Nanobody substitutions against a bacterial ArsR family regulator

This site on a bacterial ArsR family transcriptional regulator poses a problem of mixed chemistry. Its largely helical surface sets small and medium aliphatic side chains among acids, glutamines and a histidine. A binder has to cover the nonpolar patches while leaving each polar group either a hydrogen bond partner or access to water. All structures here are computed, and each gain or loss in binding is a computational prediction, not a measurement.

Target sequence: MNQVTALDSKLDALADPTRRAIVELLVQQPHRASDLADATGVTRSRMSKHLRILLDAGIARDERPAHDARSRVFHLQPDAMNDMRRWLEQLQQQWDAQLQSFKEHVERQAE

Starting nanobody: QVQLVESGGGLVQPGRSLRLSCAASGYSANFLVMAWYRQAPGKQRELVASIGSSGVTFYADSVKGRFTISRDNGKNTVYLQMNSLKPEDTAVYYCNVAGTDYWGQGTQVTVSS

Structure prediction before any mutation:
């Protein structure tokens, strides 16, 4: 049984341009699935699949407003991007360190 | 520090058009999502339209089909093309960086005969 890391799920979820557009809409405000489908131009069925992926990856969450419990409203999950941001920052720092070490090795060999 | 400067407001007759501009300046002027809001006297500020860096747009029902939001490639400038203006569009229009307290000072749009 393979375990998928939280990072893997988020990278997979955001590889799709429609899901990136959904995230941008949710940056502005919470939306119902119908709003998201209209704005992105995809069917309600395809939007439900996209939203499931975002929910499962922990990028989005849903709730039912107190004044209308029949409606699902989707929000961005707070802090959802923190682990991806940290991973990219660490990758860049280690890459820079390896390039510096390689440069120093090459310079010593050129004597 | 971020500055947002709206322009293009004015007095126009019903059925006419206006184009609003919002120029963003400051150190970190590459914003993901930008929006236009409006506030009429005695009313709450309401979202008019938003646009993401992907090009995805959202419009309030009251302006769909009449207003178009766009952004300029390579500049931090957002536009609102307002066609078929109605008296109920009369408001101060504000530019905003979504999810932040960065707002412009607003530009007045008045639609009257």
């Amino acid at each position: 049984m393979n375990q998928v890391t939280a990072l893997d799920s988020k990278l997979d979820a955001l590889a799709d341009p429609t899901r990136r557009a959904i995230v941008e809409l949710l940056v502005q405000q919470p939306h119902r699935a119908s709003d998201l489908a209209d704005a992105t131009g995809v069917t309600r069925s395809r939007m439900s699949k996209h939203l499931r992926i975002l929910l499962d990856a922990g990028i989005a969450r849903d709730e039912r407003p107190a004044h209308d419990a029949r409606s699902r409203v989707f929000h961005l999950q707070p802090d959802a991007m923190n682990d991806m941001r940290r991973w990219l920052e660490q990758l860049q720092q280690q890459w820079d360190a390896q390039l510096q070490s390689f440069k120093e090795h090459v310079e010593r060999q050129a004597e | 520090q971020v500055q947002l400067v709206e322009s293009g407001g004015g007095l126009v007759q019903p059925g006419r058009s206006l184009r609003l501009s919002c120029a963003a300046s400051g150190y970190s002027a590459n914003f993901l999502v930008m929006a236009w809001y409006r506030q009429a006297p005695g009313k709450q500020r309401e979202l008019v339209a938003s646009i993401g860096s992907s090009g995805v747009t959202f419009y309030a029902d009251s302006v769909k089909g009449r207003f178009t939001i766009s952004r300029d490639n390579g500049k931090n400038t957002v536009y609102l093309q307002m066609n078929s203006l109605k008296p109920e569009d009369t408001a101060v229009y504000y530019c905003n960086v979504a999810g932040t307290d960065y707002w412009g000072q607003g530009t007045q749009v008045t639609v009257s005969s």

Numbering is sequential along each chain, not by an antibody scheme. In the starting model, the nanobody's CDR1 lies against the target's Glu24 and Val27. CDR2 hydrogen bonds to Glu24 and reaches the target's Ala21, Leu25, His31 and Ala39. The binder's Tyr37 hydrogen bonds to the target's Gln28, with the binder's Leu47, Ser50 and Ala98 packed around it. This nanobody is the initial working design, and each variant is compared with the working design of the moment.

The first design is G52K/T57V, both in CDR2. Gly52 grazes the target's Glu24, and Thr57 just reaches its Leu25 and Ala39. The pair ranks far worse and is dropped. No reliable binding pose emerges. Lysine could in principle pair with the glutamate, but a glycine this close to the target may leave no room for it.

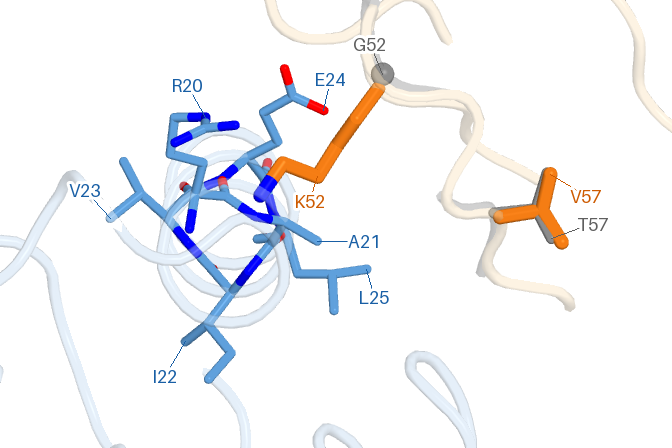
G52K/T57V laid onto the earlier pose near the target's Ala21, Glu24 and Leu25, with old side chains gray, new ones orange and target residues blue. Dashes in these pictures mark polar contacts in a single prediction; the description keeps to bonds found in a majority of the models.

L32T/F58L changes CDR1 Leu32, which rests on the target's Glu24, and CDR2 Phe58, which lies against its His31. The design is predicted to bind more weakly and is not kept. Thr32 makes no lasting contact, while Leu58 meets the target's Gln28, Gln29 and His31. Leucine's wider reach brings no net gain, perhaps because it lacks a flat ring to set against histidine, though either substitution could be responsible.

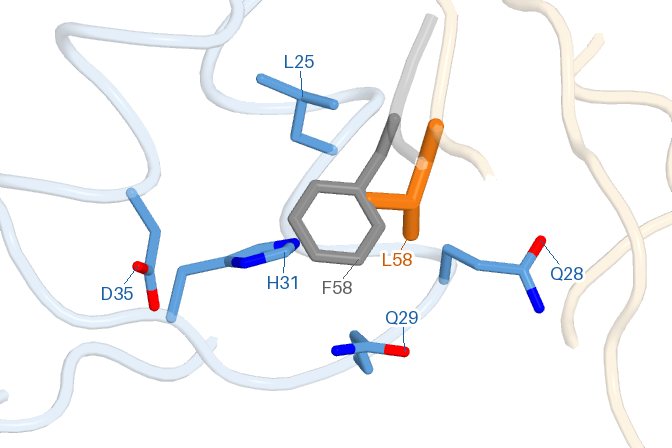
F58L with the target's Gln28, Gln29 and His31.

L32V/F58Y revisits the same two residues, the leucine on the target's Glu24 and the phenylalanine on its His31. Predicted binding is much worse, and the working design stands. The model cannot place this variant with confidence. Branching near the backbone at 32 or a hydroxyl needing a partner at 58 might be unwelcome, but there are no contacts to tell.

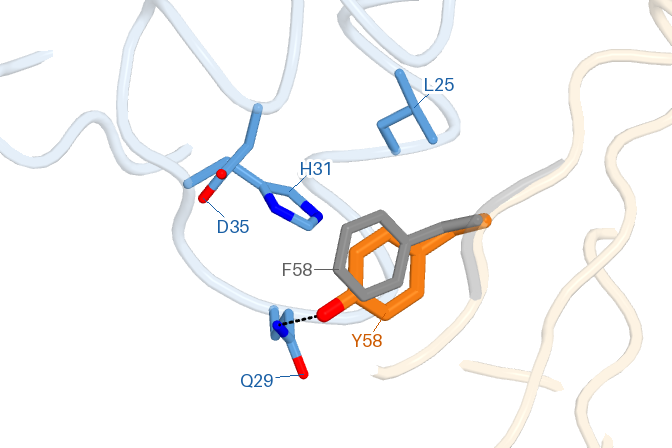
F58Y with the target's Leu25, Gln29, His31 and Asp35.

In A35M/G52T, CDR1 Ala35 starts at the fringe of the target's Gln28, and Gly52 at the fringe of its Glu24. This design ranks far worse and is set aside. Its pose is uncertain. Both substitutions add volume where a very small residue already reaches the target, so crowding is plausible.

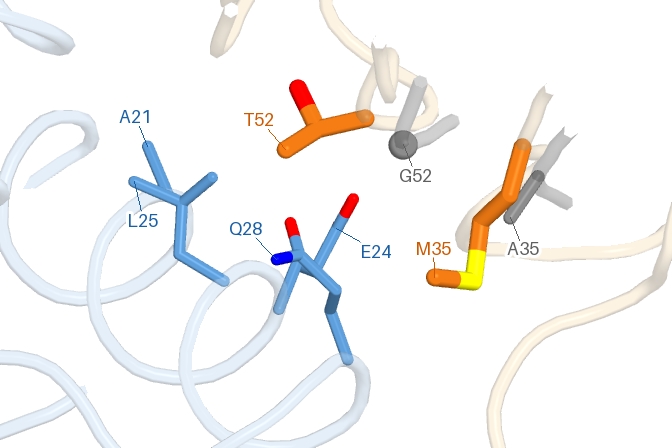
A35M/G52T with the target's Glu24, Leu25 and Gln28.

S54G/F58P alters CDR2 at Ser54, which hydrogen bonds to the target's Glu24 through both backbone and side chain, and at Phe58, the partner of its His31. The variant is predicted to bind far more weakly and is discarded. No dependable complex is found. Glycine gives up a hydroxyl suited to a carboxylate, and proline removes the aromatic ring and constrains the backbone, so either could be costly.

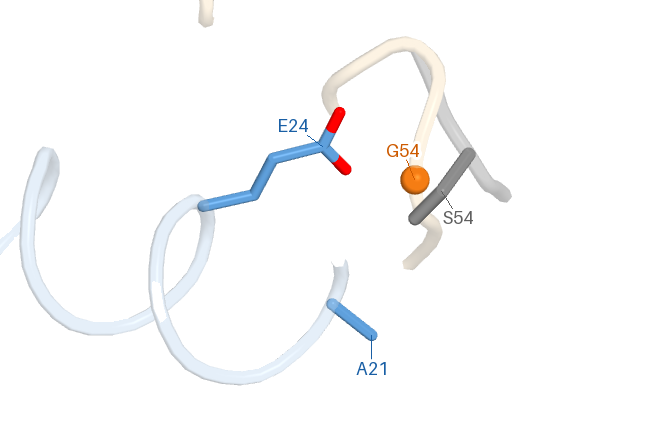
S54G laid onto the earlier pose beside the target's Ala21 and Glu24.

V33S/A98S puts serines at CDR1 Val33, which packs against the target's Glu24 and Val27, and CDR3 Ala98, which sits on its Gln28. It ranks worse, leaving the working design unchanged. Ser98 still meets Gln28, but Ser33 only brushes Glu24, Val27 and Gln28. A hydroxyl is probably a poor match for the methyl groups of the target's valine.

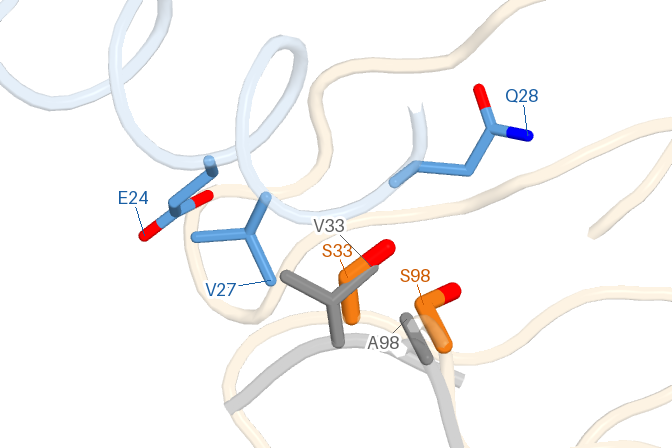
V33S/A98S with the target's Glu24, Val27 and Gln28.

A35S/T57W replaces two residues with only glancing contacts, Ala35 with the target's Gln28 and Thr57 with its Leu25 and Ala39. The design is predicted to bind much worse and goes no further. It has no trustworthy pose, and such light original contacts do not explain so large a loss.

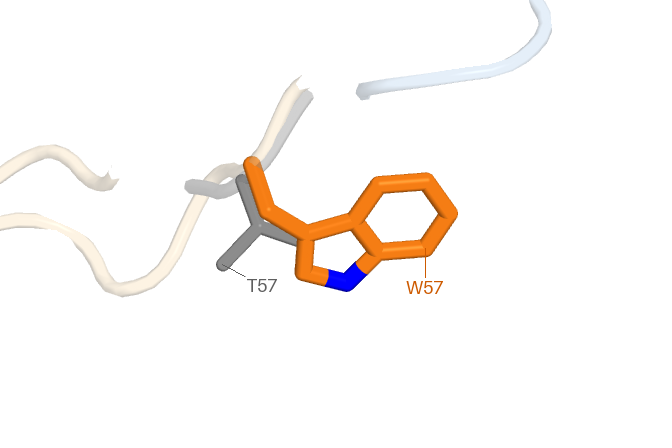
T57W, with no target residue near enough to be drawn.

V33T/G52N makes polar substitutions at Val33, which lies on the target's Glu24 and Val27, and at Gly52, just within reach of Glu24. The result ranks far worse and is not adopted. The nanobody's placement is unresolved. Threonine keeps valine's shape but trades a methyl for a hydroxyl, while asparagine again fills space that glycine may need to leave open.

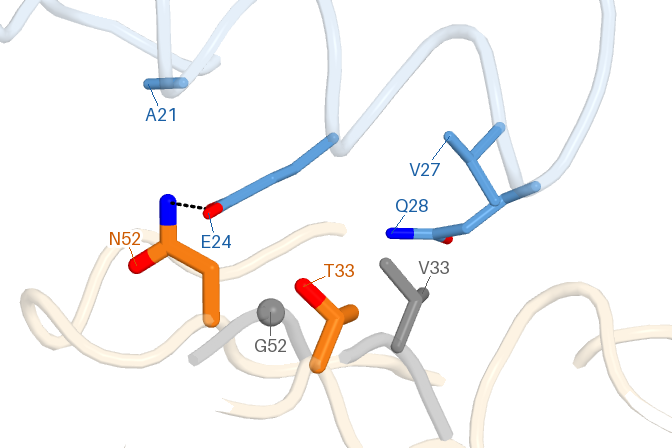
V33T/G52N with the target's Ala21, Glu24, Val27 and Gln28.

L32Y/V56R changes Leu32, on the target's Glu24, and CDR2 Val56, which nestles among its Ala21, Leu25 and Ala39. Binding is predicted to be far weaker, so neither substitution stays. The model settles on no clear pose. A long, charged arginine seems ill suited to that small nonpolar patch, although the tyrosine may also contribute.

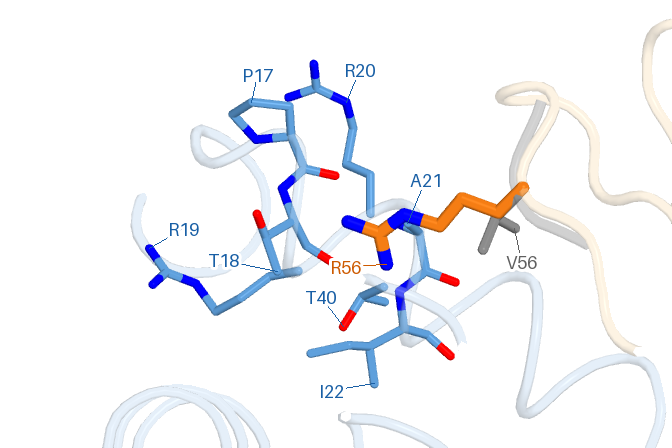
V56R laid onto the earlier pose near the target's Arg20, Ala21 and Thr40.

A98P/G99E lies wholly in CDR3, where Ala98 packs against the target's Gln28 and Gly99 skims its Val27. This design is predicted to bind more tightly and becomes the working design. Pro98 keeps the Gln28 contact, and Glu99 remains at the edge of Val27. Contacts at these positions do not explain the gain. Proline in place of alanine and the loss of a glycine may both stiffen the loop, but their effects cannot be separated.

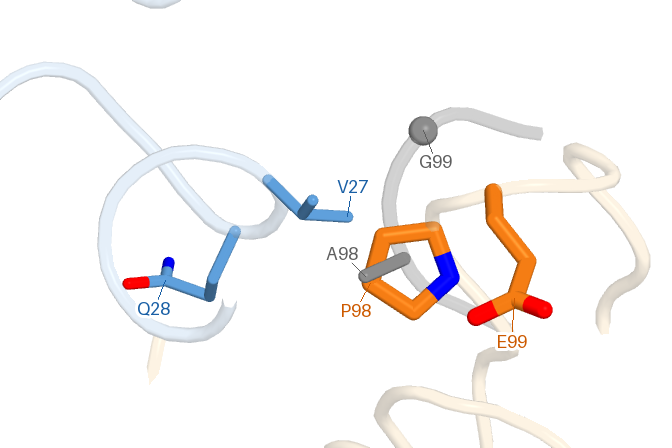
A98P/G99E with the target's Val27 and Gln28.

V56Y/E99L alters Val56, on the target's Ala21, Leu25 and Ala39, and the new Glu99, lightly touching its Val27. It ranks far worse, and Val56 and Glu99 remain. No pose is well supported. Tyrosine may be too large for a patch that accommodates valine, and the leucine's share in the loss is unknown.

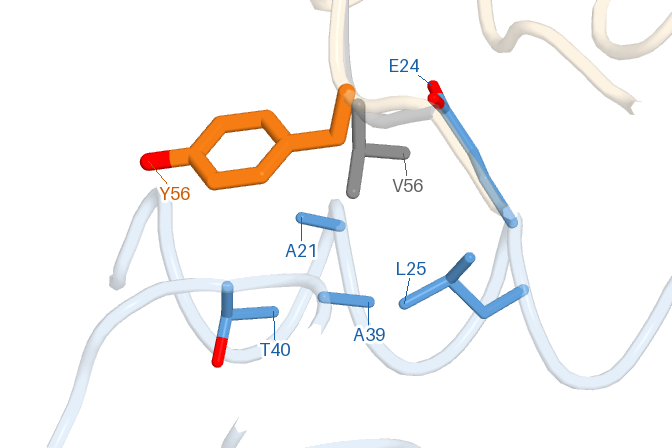
V56Y with the target's Ala21, Leu25, Ala39 and Thr40.

S50K/G52A enlarges CDR2 Ser50, which lies against the target's Gln28, and Gly52, which grazes its Glu24. The variant is predicted to bind much more weakly and is dropped. It cannot be positioned reliably. Lysine probably crowds the group of side chains around Gln28, so the result does not show whether a single methyl at 52 is already too much.

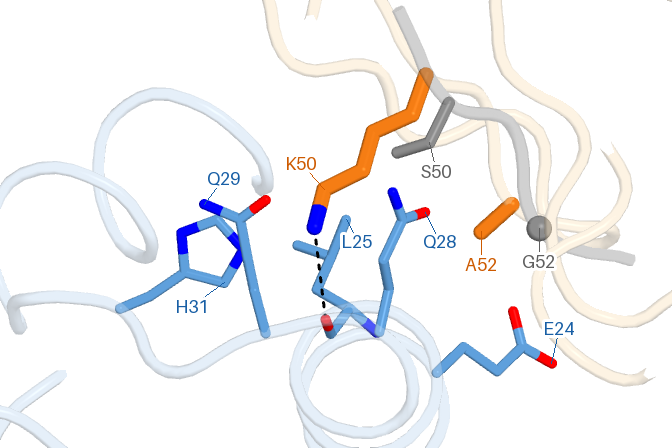
S50K/G52A with the target's Glu24, Leu25 and Gln28.

S54K/T57F replaces Ser54, with its backbone and side-chain hydrogen bonds to the target's Glu24, and Thr57, at the margin of its Leu25 and Ala39. The working design stays, as this one ranks far worse. There is no convincing pose. Despite its complementary charge, lysine may be unable to reproduce serine's short-range hydrogen bond, and the phenylalanine could add a problem of its own.

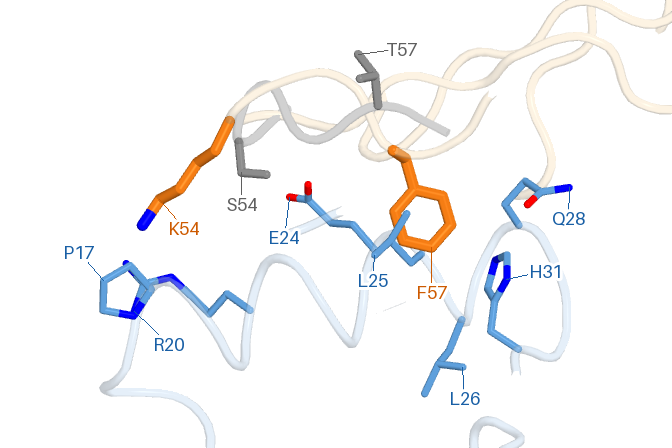
S54K/T57F laid onto the earlier pose near the target's Arg20, Glu24 and Leu25.

F58I/P98A changes Phe58, which in the working design covers the target's His31 and Asp35, and reverts Pro98, on its Gln28. Predicted binding is far worse, and both are left as they were. The binding mode is undetermined. Since Ala98 is compatible with a pose in the starting nanobody, suspicion falls more on the branched isoleucine, although alanine is otherwise untested beside Glu99.

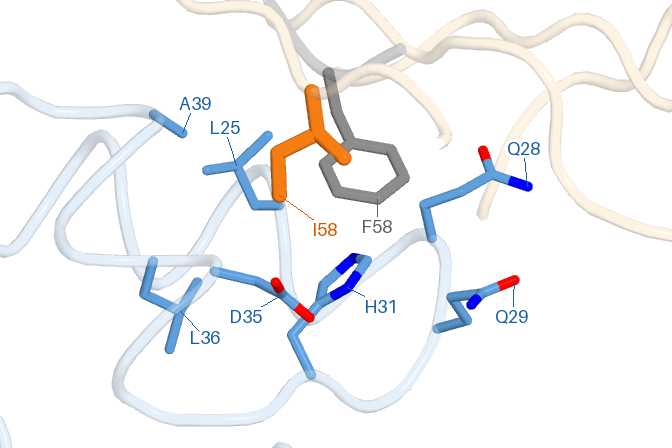
F58I with the target's Leu25, His31 and Asp35.

L32K/V56H again changes Leu32, next to the target's Glu24, and Val56, on its Ala21, Leu25 and Ala39. The pair ranks far worse and is not carried forward. No credible pose shows whether lysine reaches the glutamate. Histidine, like arginine and tyrosine, is larger and more polar than valine, which supports the idea of a confined nonpolar site at 56.

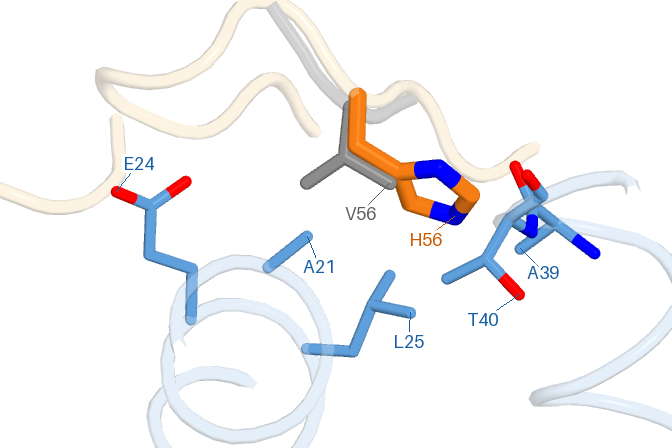
V56H laid onto the earlier pose near the target's Ala21, Leu25 and Ala39.

V33Y/S53L changes Val33, against the target's Glu24 and Val27, and CDR2 Ser53, which hydrogen bonds to Glu24 through backbone and side chain. It is predicted to bind far worse and is set aside. The modelled placement is unreliable. Tyrosine's bulk may be hard to fit against the target here, though this design alone cannot separate that from the loss of the serine hydroxyl.

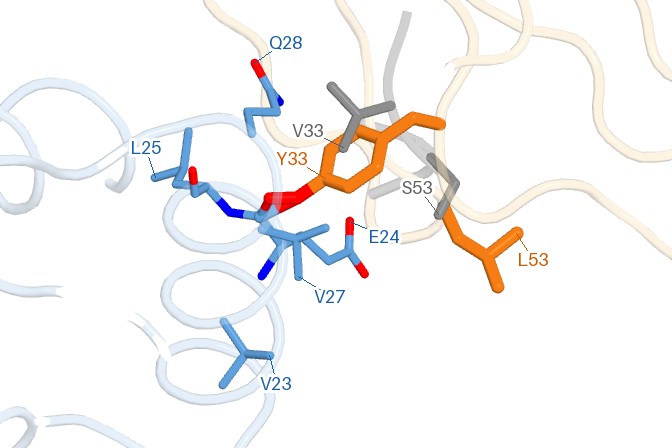
V33Y/S53L with the target's Glu24, Val27 and Gln28.

V33A/S53L starts from the same residues, the valine on the target's Glu24 and Val27 and the serine bonded to Glu24. This design ranks better and becomes the working design. Ala33 packs against Val27 alone, and Leu53 retains the backbone hydrogen bond to Glu24. The binder's Ala35 now packs against the target's Gln28, and its Asn96 gains a hydrogen bond to that residue. Meanwhile its Leu32 leaves Glu24 and its Leu47 leaves Gln28. A smaller nonpolar residue at 33 may let the nanobody reseat around the glutamine. The preceding design differs only at 33, so alanine is clearly favored over tyrosine there, but whether Leu53 helps or is merely tolerated remains open.

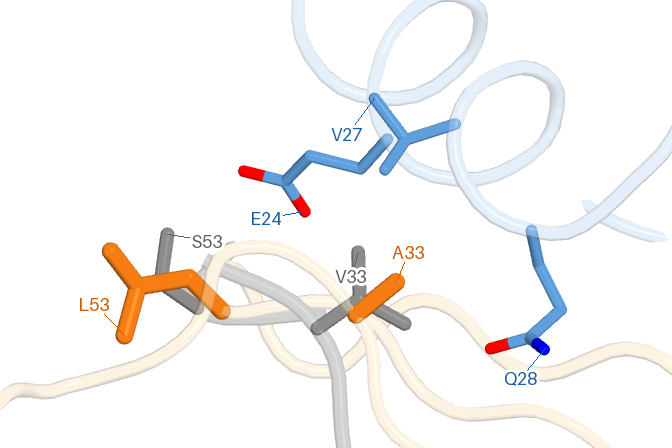
V33A/S53L with the target's Glu24, Val27 and Gln28.

The best design overall carries V33A/S53L/A98P/G99E. It is predicted to bind far better than the starting nanobody, with moderate confidence in the modelled interface.

Final nanobody: QVQLVESGGGLVQPGRSLRLSCAASGYSANFLAMAWYRQAPGKQRELVASIGLSGVTFYADSVKGRFTISRDNGKNTVYLQMNSLKPEDTAVYYCNVPETDYWGQGTQVTVSS

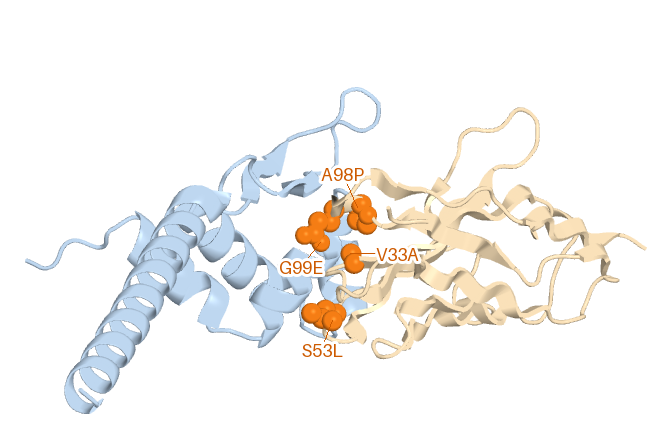
The final complex, with the target pale blue, the binder pale orange and side chains that differ from the start as orange spheres.

The predictions favor a close fit around the target's Gln28 and Glu24. Gln28 takes hydrogen bonds from the binder's Tyr37 and Asn96 and is enclosed by the compact Ala35, Ser50 and Pro98. Glu24 is held by the backbone at binder positions 53 and 54 and by the Ser54 hydroxyl, while the hydroxyl at 53 and the Leu32 contact appear dispensable. The target's Val27 is best served by a small nonpolar residue at 33, together with Pro98. Its Ala21, Leu25 and Ala39 suit valine at 56, and its His31 and Asp35 suit phenylalanine at 58.

The same predictions argue against polar or bulky side chains at binder positions 33 and 56, against replacing Gly52, Ser54, Thr57 or Phe58, and against adding lysines simply because an acid is nearby. Every substitution comes as half of a pair, so these cautions are inferences, strongest where several different replacements fare badly.